Our target is a phage protein from Morganellaceae.

Here is its sequence: MMKTTDQYLVQIITAAGHDPSDITDAVWAAGYRKTDFTTEQVIEMAVNQTADTVLNGFPVETLPKTLDDLSQYHLNGIIFEAKWKGTPATVASTVLVNGYSKEYKK

And here is the starting nanobody, numbered sequentially along the chain: EVQLVESGGGLVQPGRSLTLSCAASGFTVDDYVMGWYRQAPGKQRELVAAIKDDPILYADSVKGRFTISRDNAKNSIYLQMNSLRPEDTALYYCARDVYSGGRFHLVWGQGTQVTVSS

Folding the sequences together gives this model.
């Protein structure tokens, strides 16, 4: 189950290069989403993103406004940390383990 | 303003050594993950080595030959390259992570060319 490699995701990450922001854009554009955030996770993401924003000198008015914005911040953070641990396959596996999957019709 | 300036590249014979330097300004190098990347002609840029409190990463192709290090007094990182091979020919970039626009992304220097040829 956890070992199922998504070859498409690996190809997307490989083609996006090494910049975690470029990888995040590519994964999101390919339709990968996480829909099972708990209330605690949403709060933690909002707190962490606020801290990152303020500590890097940006005003709180520039904070993202939607859950999709928070989800992309979360995805970017996962990718950022995972890229130091190995290959595009490692990044893809970490994205999948954190609950991101290809979005289907709702 | 964050700036990264690589130096120390050149033409060297196979089997020789070369040391690359990256001088940083606008930040303190020990506060961030810093990395060396390289791009050979017609290929994608690849991670060579990274330095952080823990762990230090090396690409498999350079393990045992390359060493990344940091000198906080000079606000610089280095890449010691030993036993150079023609396959190490590339433009070498220093990089730092940065948080901007709601995301982590990389800032790059301009690069320094390393050419390994007889």

Every structure and every shift in binding that follows was computed, and none was measured.

The first candidate carried D97V, in the binder's CDR3 loop, where the aspartate had rested against the target's F80. With this change, binding was predicted to deteriorate. The variant could not be placed reliably on the target, so there were no new contacts to inspect, though the position may have needed a polar group. The starting design remained the reference, meaning the best design so far.

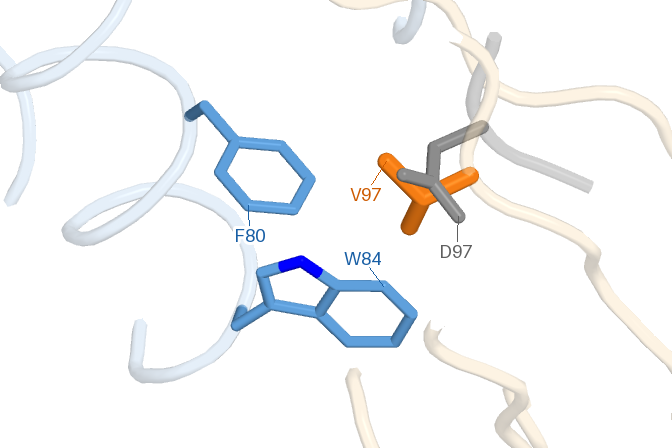
D97V beside target F80 and W84, with the old side chain in gray, the new one in orange and target residues in blue. These views use one predicted model apiece and draw its polar contacts as dashes; the text follows the consensus of the predictions, so the two can differ.

Next came Y99L, also in CDR3. The tyrosine had lain against target D52, T53, N56 and Y73. Set against the reference, this candidate's predicted binding was inferior, and no trustworthy complex emerged. Leucine has neither a broad ring nor a hydroxyl, and presumably made a poor match for that rather polar patch.

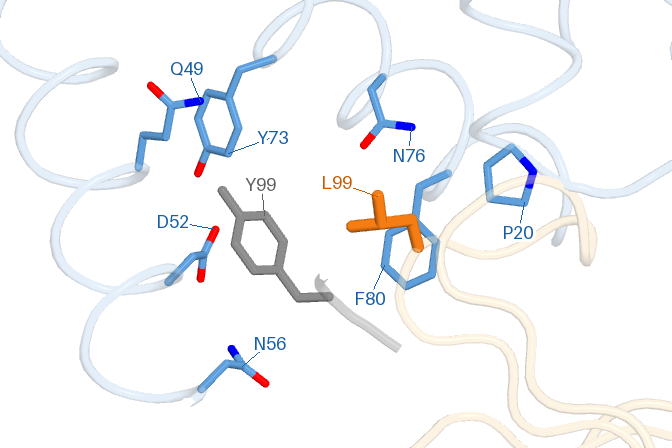
Y99L laid onto the earlier design's pose, near target residues including D52, N56 and Y73.

F104L replaced a CDR3 phenylalanine whose ring met target F80 and whose backbone formed hydrogen bonds with target S21 and N76. With leucine there, the binder was predicted to bind less avidly. Its position on the target was uncertain. Since leucine offers the same backbone groups, the missing aromatic ring was the likelier cause.

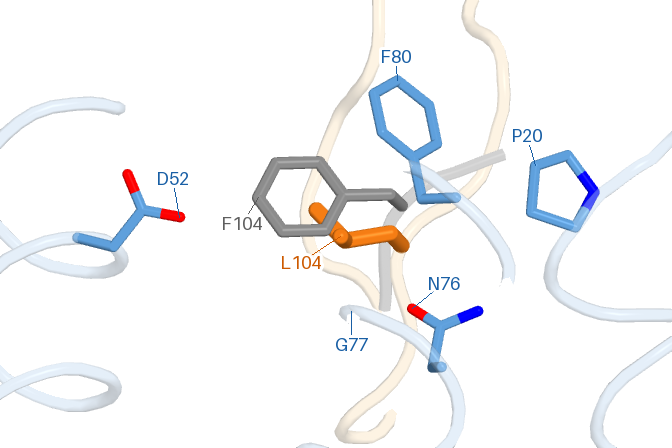
F104L with target P20, N76 and F80 among its neighbors.

Now consider R103V. This CDR3 arginine had made a salt bridge to target D25, hydrogen bonds to S21 and Q72, and close contact with T24 and N76. The computed verdict: likely a poorer binder than the reference. There was no dependable structure, but a short, nonpolar valine could hardly have reproduced that charged network.

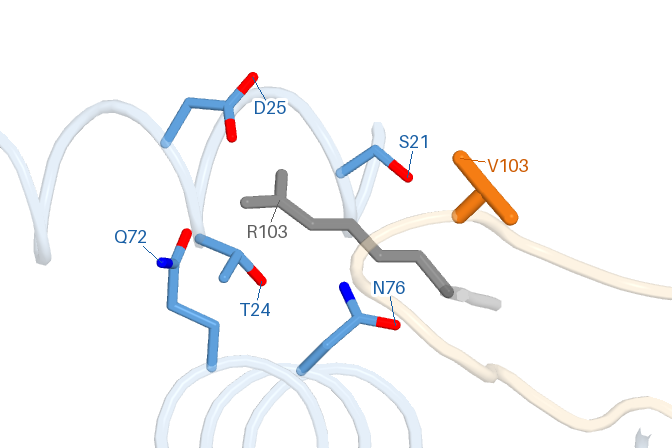
R103V among target S21, T24, D25, Q72 and N76.

D97S returned to the binder aspartate beside target F80, this time with a small polar replacement. The candidate ended up binding worse in the prediction, and its placement was unresolved. Evidently polarity alone was not enough in this design, though there were no contacts to say what else was missing.

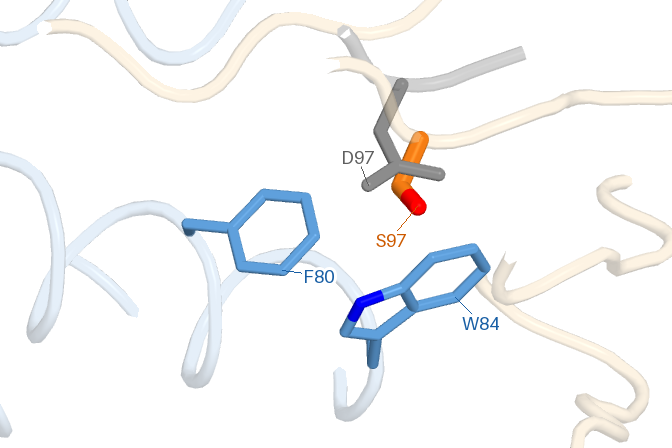
D97S next to target F80 and W84.

H105L changed the CDR3 histidine that leaned on target S21. For this candidate, modelled binding weakened. No convincing arrangement of the pair was found, so we can only infer that a purely hydrophobic side chain suited the serine's surroundings less well than a polar ring.

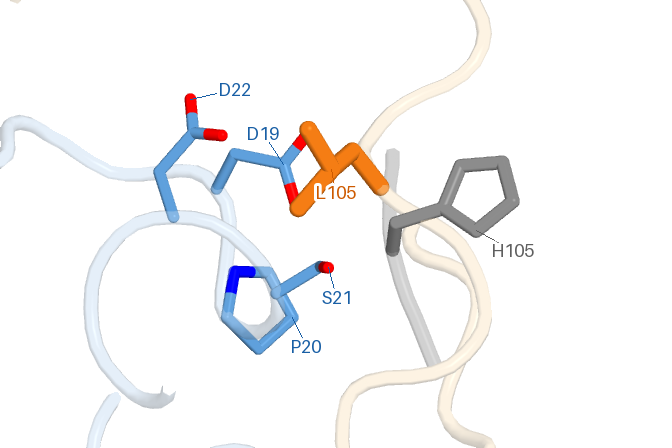
H105L superimposed on the earlier design's pose, with target D19, P20, S21 and D22.

Y99V put a small branched residue where the binder's tyrosine had covered target D52, T53, N56 and Y73. Compared with the reference, its computed binding was poorer, and the complex was again ill defined. Valine and leucine had now fared alike, suggesting that the patch called for more than hydrophobicity.

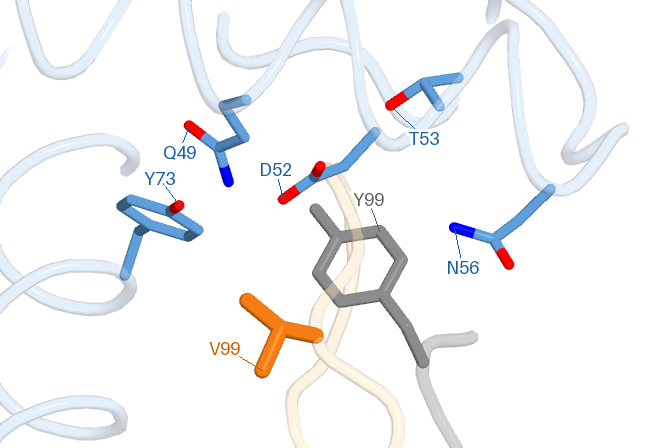
Y99V facing target Q49, D52, T53, N56 and Y73.

Further along CDR3, L106N replaced a leucine that touched target D19, P20 and K83, with a backbone hydrogen bond to D19. This binder was expected to hold the target less tightly. Its contacts could not be read with confidence, but asparagine plausibly gave up useful nonpolar packing. The reference was still the starting design.

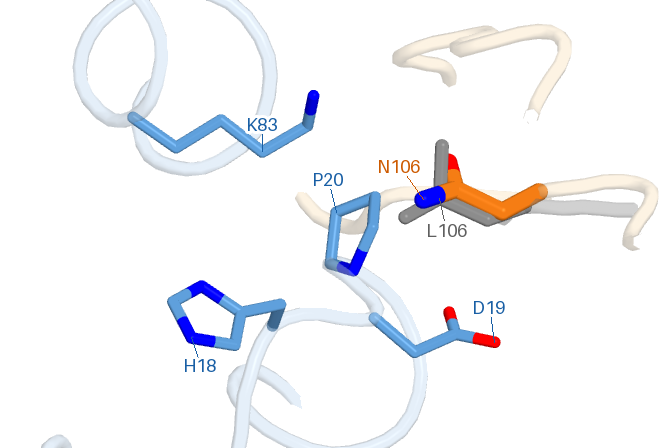
L106N laid onto the earlier design's pose, beside target H18, D19, P20 and K83.

I56T took us to CDR2, and to an isoleucine with no consistent target contact. The predicted result: likely a far better binder than the reference. The threonine itself only grazed target W84. Elsewhere, the binder's framework W108 gained contact with target H18, while binder L106 lost contact with target P20.

Those small shifts hardly explain so large an effect. Perhaps a smaller, more polar residue helped CDR2 settle beside the target's tryptophan. I56T was carried forward, and this candidate became the reference.

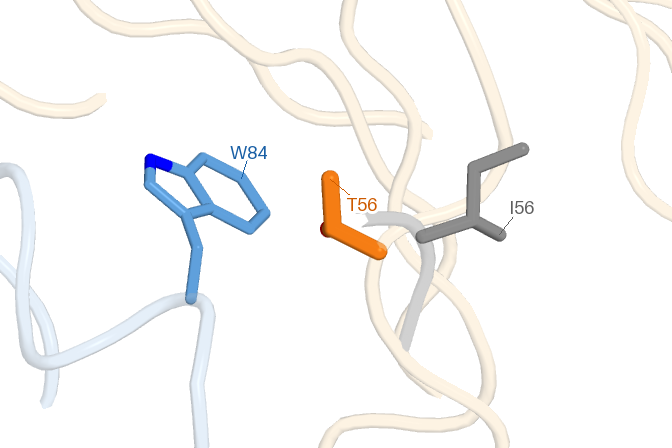
I56T near target W84, with the old binder laid onto the new pose.

On that background, L106A shortened the binder leucine, which now sat against target H18, D19 and W84. The candidate ended up with far worse predicted binding. Alanine kept the backbone hydrogen bond and packing at D19 but no longer reached H18 or W84, and binder Y99 lost contact with target N56. Because the backbone bond survived, the loss probably lay in the leucine's side-chain packing.

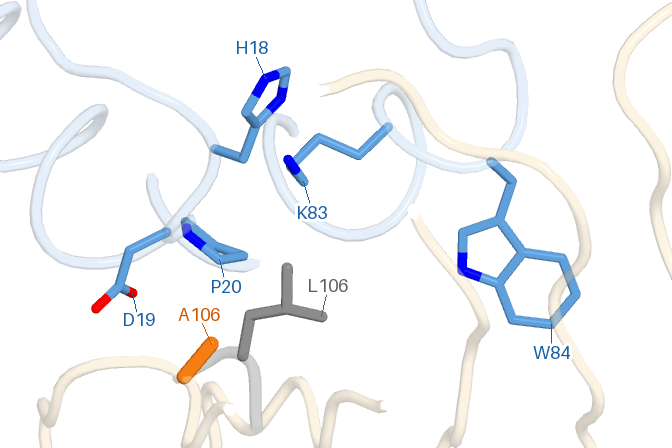
L106A with target H18, D19, P20, K83 and W84.

L106F went the other way in size, offering an aromatic ring to those same target residues, H18, D19 and W84. Here computed binding deteriorated sharply, and no reliable complex was obtained. Taken with alanine, this suggested a space of fairly definite dimensions, which leucine filled and a larger, stiffer ring did not fit.

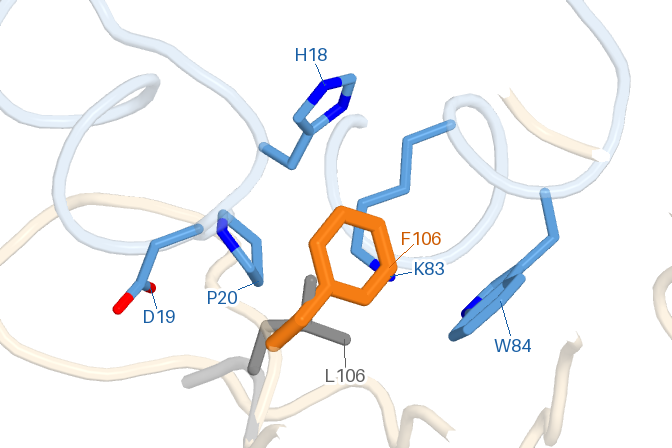
L106F overlaid on the earlier design's pose, amid target H18, D19, P20, K83 and W84.

Y99L was then tried with I56T in place. The binder's tyrosine still covered target D52, T53, N56 and Y73, and now also formed a hydrogen bond to T53. Against the reference, modelled binding was far inferior, with no settled placement. The CDR2 change had apparently not made the tyrosine's reach and polar tip dispensable.

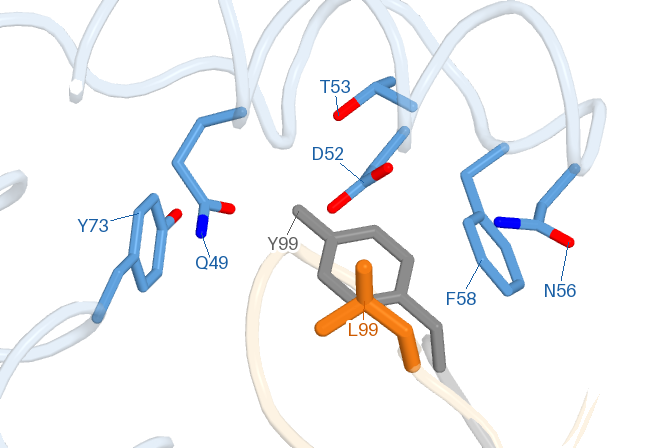
Y99L near target Q49, D52, T53, N56, F58 and Y73.

D97I revisited the binder aspartate, which in this reference touched target F80 and W84, formed a hydrogen bond with W84 and made a salt bridge to K83. With isoleucine, the binder was predicted to bind far less avidly. No new contacts could be trusted. As with valine, a wholly nonpolar side chain may have left nearby polar groups without a partner.

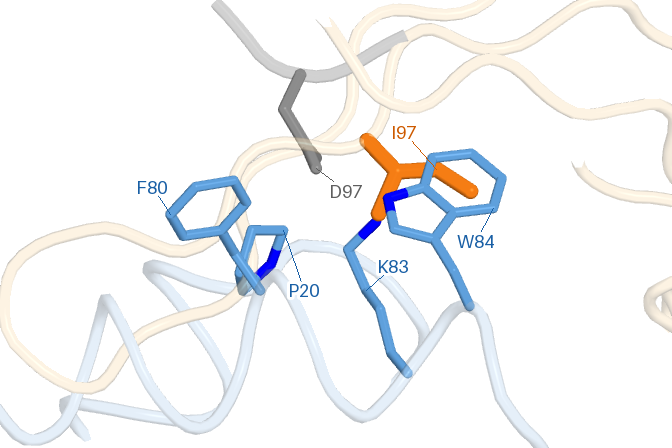
D97I laid onto the earlier design's pose, with target P20, F80, K83 and W84.

L106K brought a positive charge to the binder position nestled against target H18, D19 and W84. The modelled outcome: likely a much poorer binder than the reference. You might have expected lysine to pair with D19, but no credible structure supported that. Like asparagine, it probably put a polar end where nonpolar packing was preferred.

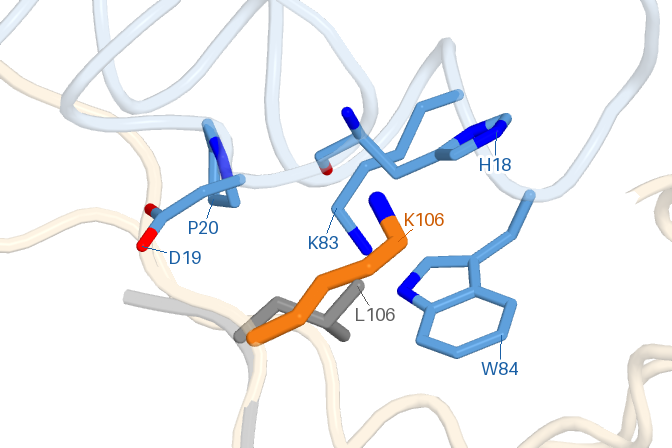
L106K superimposed on the earlier design's pose, near target H18, D19, P20, K83 and W84.

Over in CDR1, Y32E replaced a tyrosine that only brushed target D52. This binder ended up binding better, by the prediction. The glutamate made just a glancing contact with target F80, but the CDR3 contacts shifted. Binder Y99 gained a hydrogen bond to target D52 and packing against F58, while giving up its hydrogen bond to T53 and its packing against N56 and Y73. Binder R103 picked up target Y73.

The benefit may therefore have been indirect, through a better seating of CDR3. Y32E was kept, making Y32E+I56T the reference.

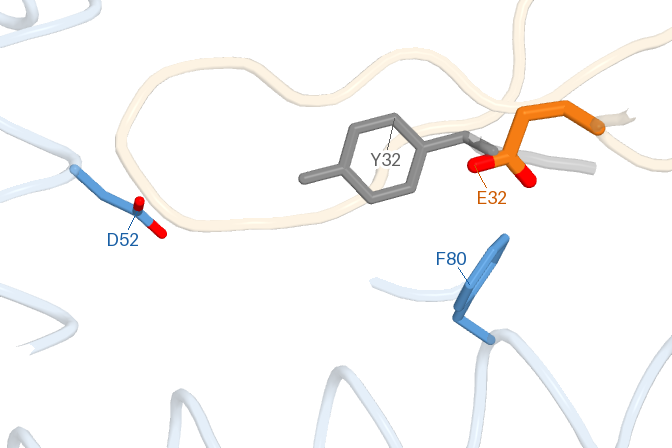
Y32E with target D52 and F80.

R103S shortened the binder arginine, which was paired with target D25, hydrogen-bonded to S21 and Q72, and lying along T24, Y73 and N76. For this candidate, predicted binding fell a long way. Of those interactions, serine retained only a hydrogen bond to S21. Binder Y99 also regained target Y73 but lost its hydrogen bond to D52. Together with the valine result, this pointed to a need for arginine's length and charge.

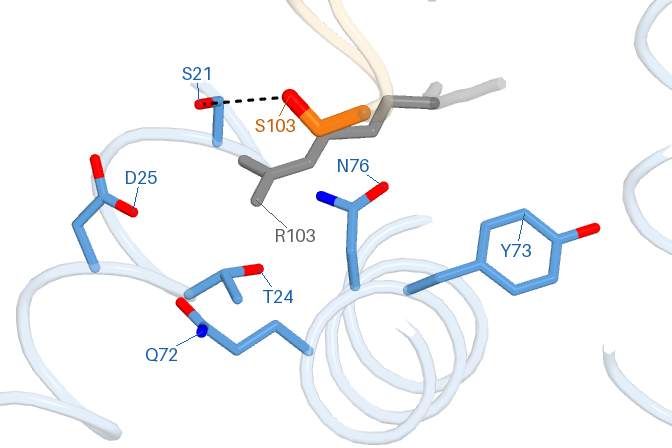
R103S among target S21, T24, D25, Q72, Y73 and N76.

D97T put threonine in place of the binder aspartate that engaged target F80, K83 and W84. Set beside the reference, its predicted binding was about the same. Threonine kept the F80 contact but lost the salt bridge to K83 and the interactions with W84. Binder V33 and L106 gained target F80 and P20, respectively, while binder L57 and R103 lost target K85 and T24.

So the salt bridge seemed dispensable here. Threonine may have combined enough polarity with enough bulk, where valine, isoleucine and serine each lacked one. Those were tried on earlier references, however, so the background could also have mattered. The change was not kept.

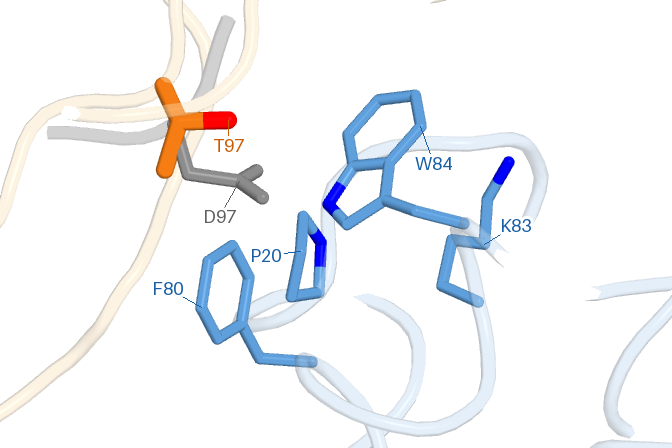
D97T beside target P20, F80, K83 and W84.

G102M added a long side chain at a CDR3 glycine that had only skimmed target Q49, F58 and Y73. With methionine, the binder was predicted to bind about as well as before. The new side chain lay against target Q49, D52, T53, F58, T62 and Y73, and binder R103 gained packing against target S21. The contacts do not explain the lack of benefit, although burying polar groups or losing glycine's flexibility might have offset them. The reference stayed as it was.

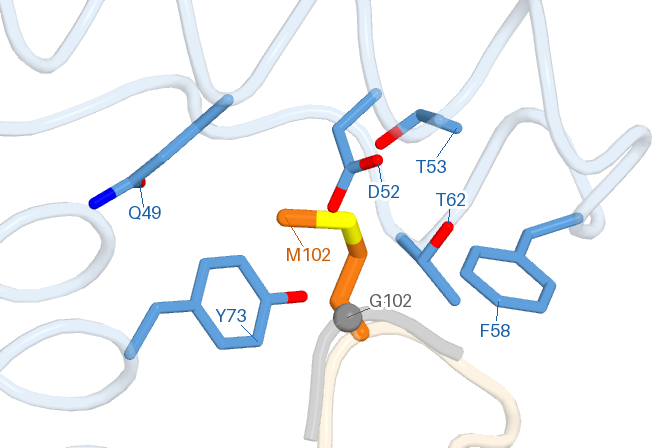
G102M surrounded by target Q49, D52, T53, F58, T62 and Y73.

That left Y32E+I56T as the best design overall. It was predicted to bind far better than the start, with moderate confidence in its modelled interface.

Here is its sequence: EVQLVESGGGLVQPGRSLTLSCAASGFTVDDEVMGWYRQAPGKQRELVAAIKDDPTLYADSVKGRFTISRDNAKNSIYLQMNSLRPEDTALYYCARDVYSGGRFHLVWGQGTQVTVSS

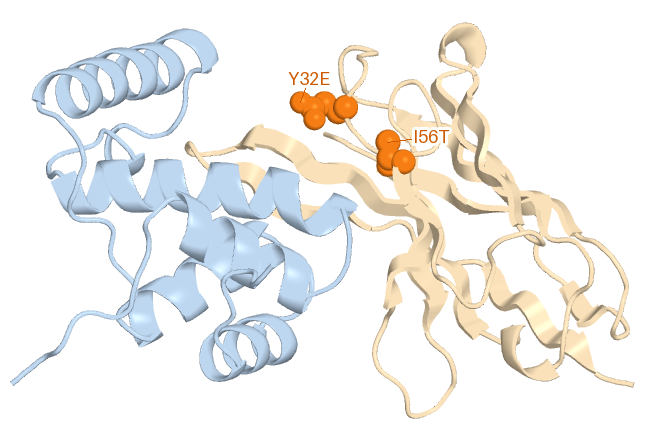
The whole final complex, with the target in pale blue, the binder in pale orange and the Y32E+I56T side chains as orange spheres.

So what did this target want from a binder? The predictions favored an interface carried mainly by CDR3. They preferred a long, positive arginine at binder position 103 for target D25, S21 and Q72, a tyrosine at 99 for the patch around target D52, a phenylalanine at 104 against target F80, and a histidine at 105 beside target S21. At 106 they favored a medium-sized, nonpolar leucine against target H18, D19 and W84. Binder V33, Y37, L47 and A50 also gathered around target W84, and binder Y37, R45 and W108 met target H18, though none of these was varied.

The predicted gains came at the margins, from threonine at binder position 56 and glutamate at 32, neither of which made much contact itself. Position 97 accepted aspartate or, in the final background, threonine, and methionine at 102 brought no clear advantage. What the predictions advised against was an aliphatic replacement at 97, 99, 104 or 105, a short side chain at 103, and a tiny, aromatic, polar or charged one at 106.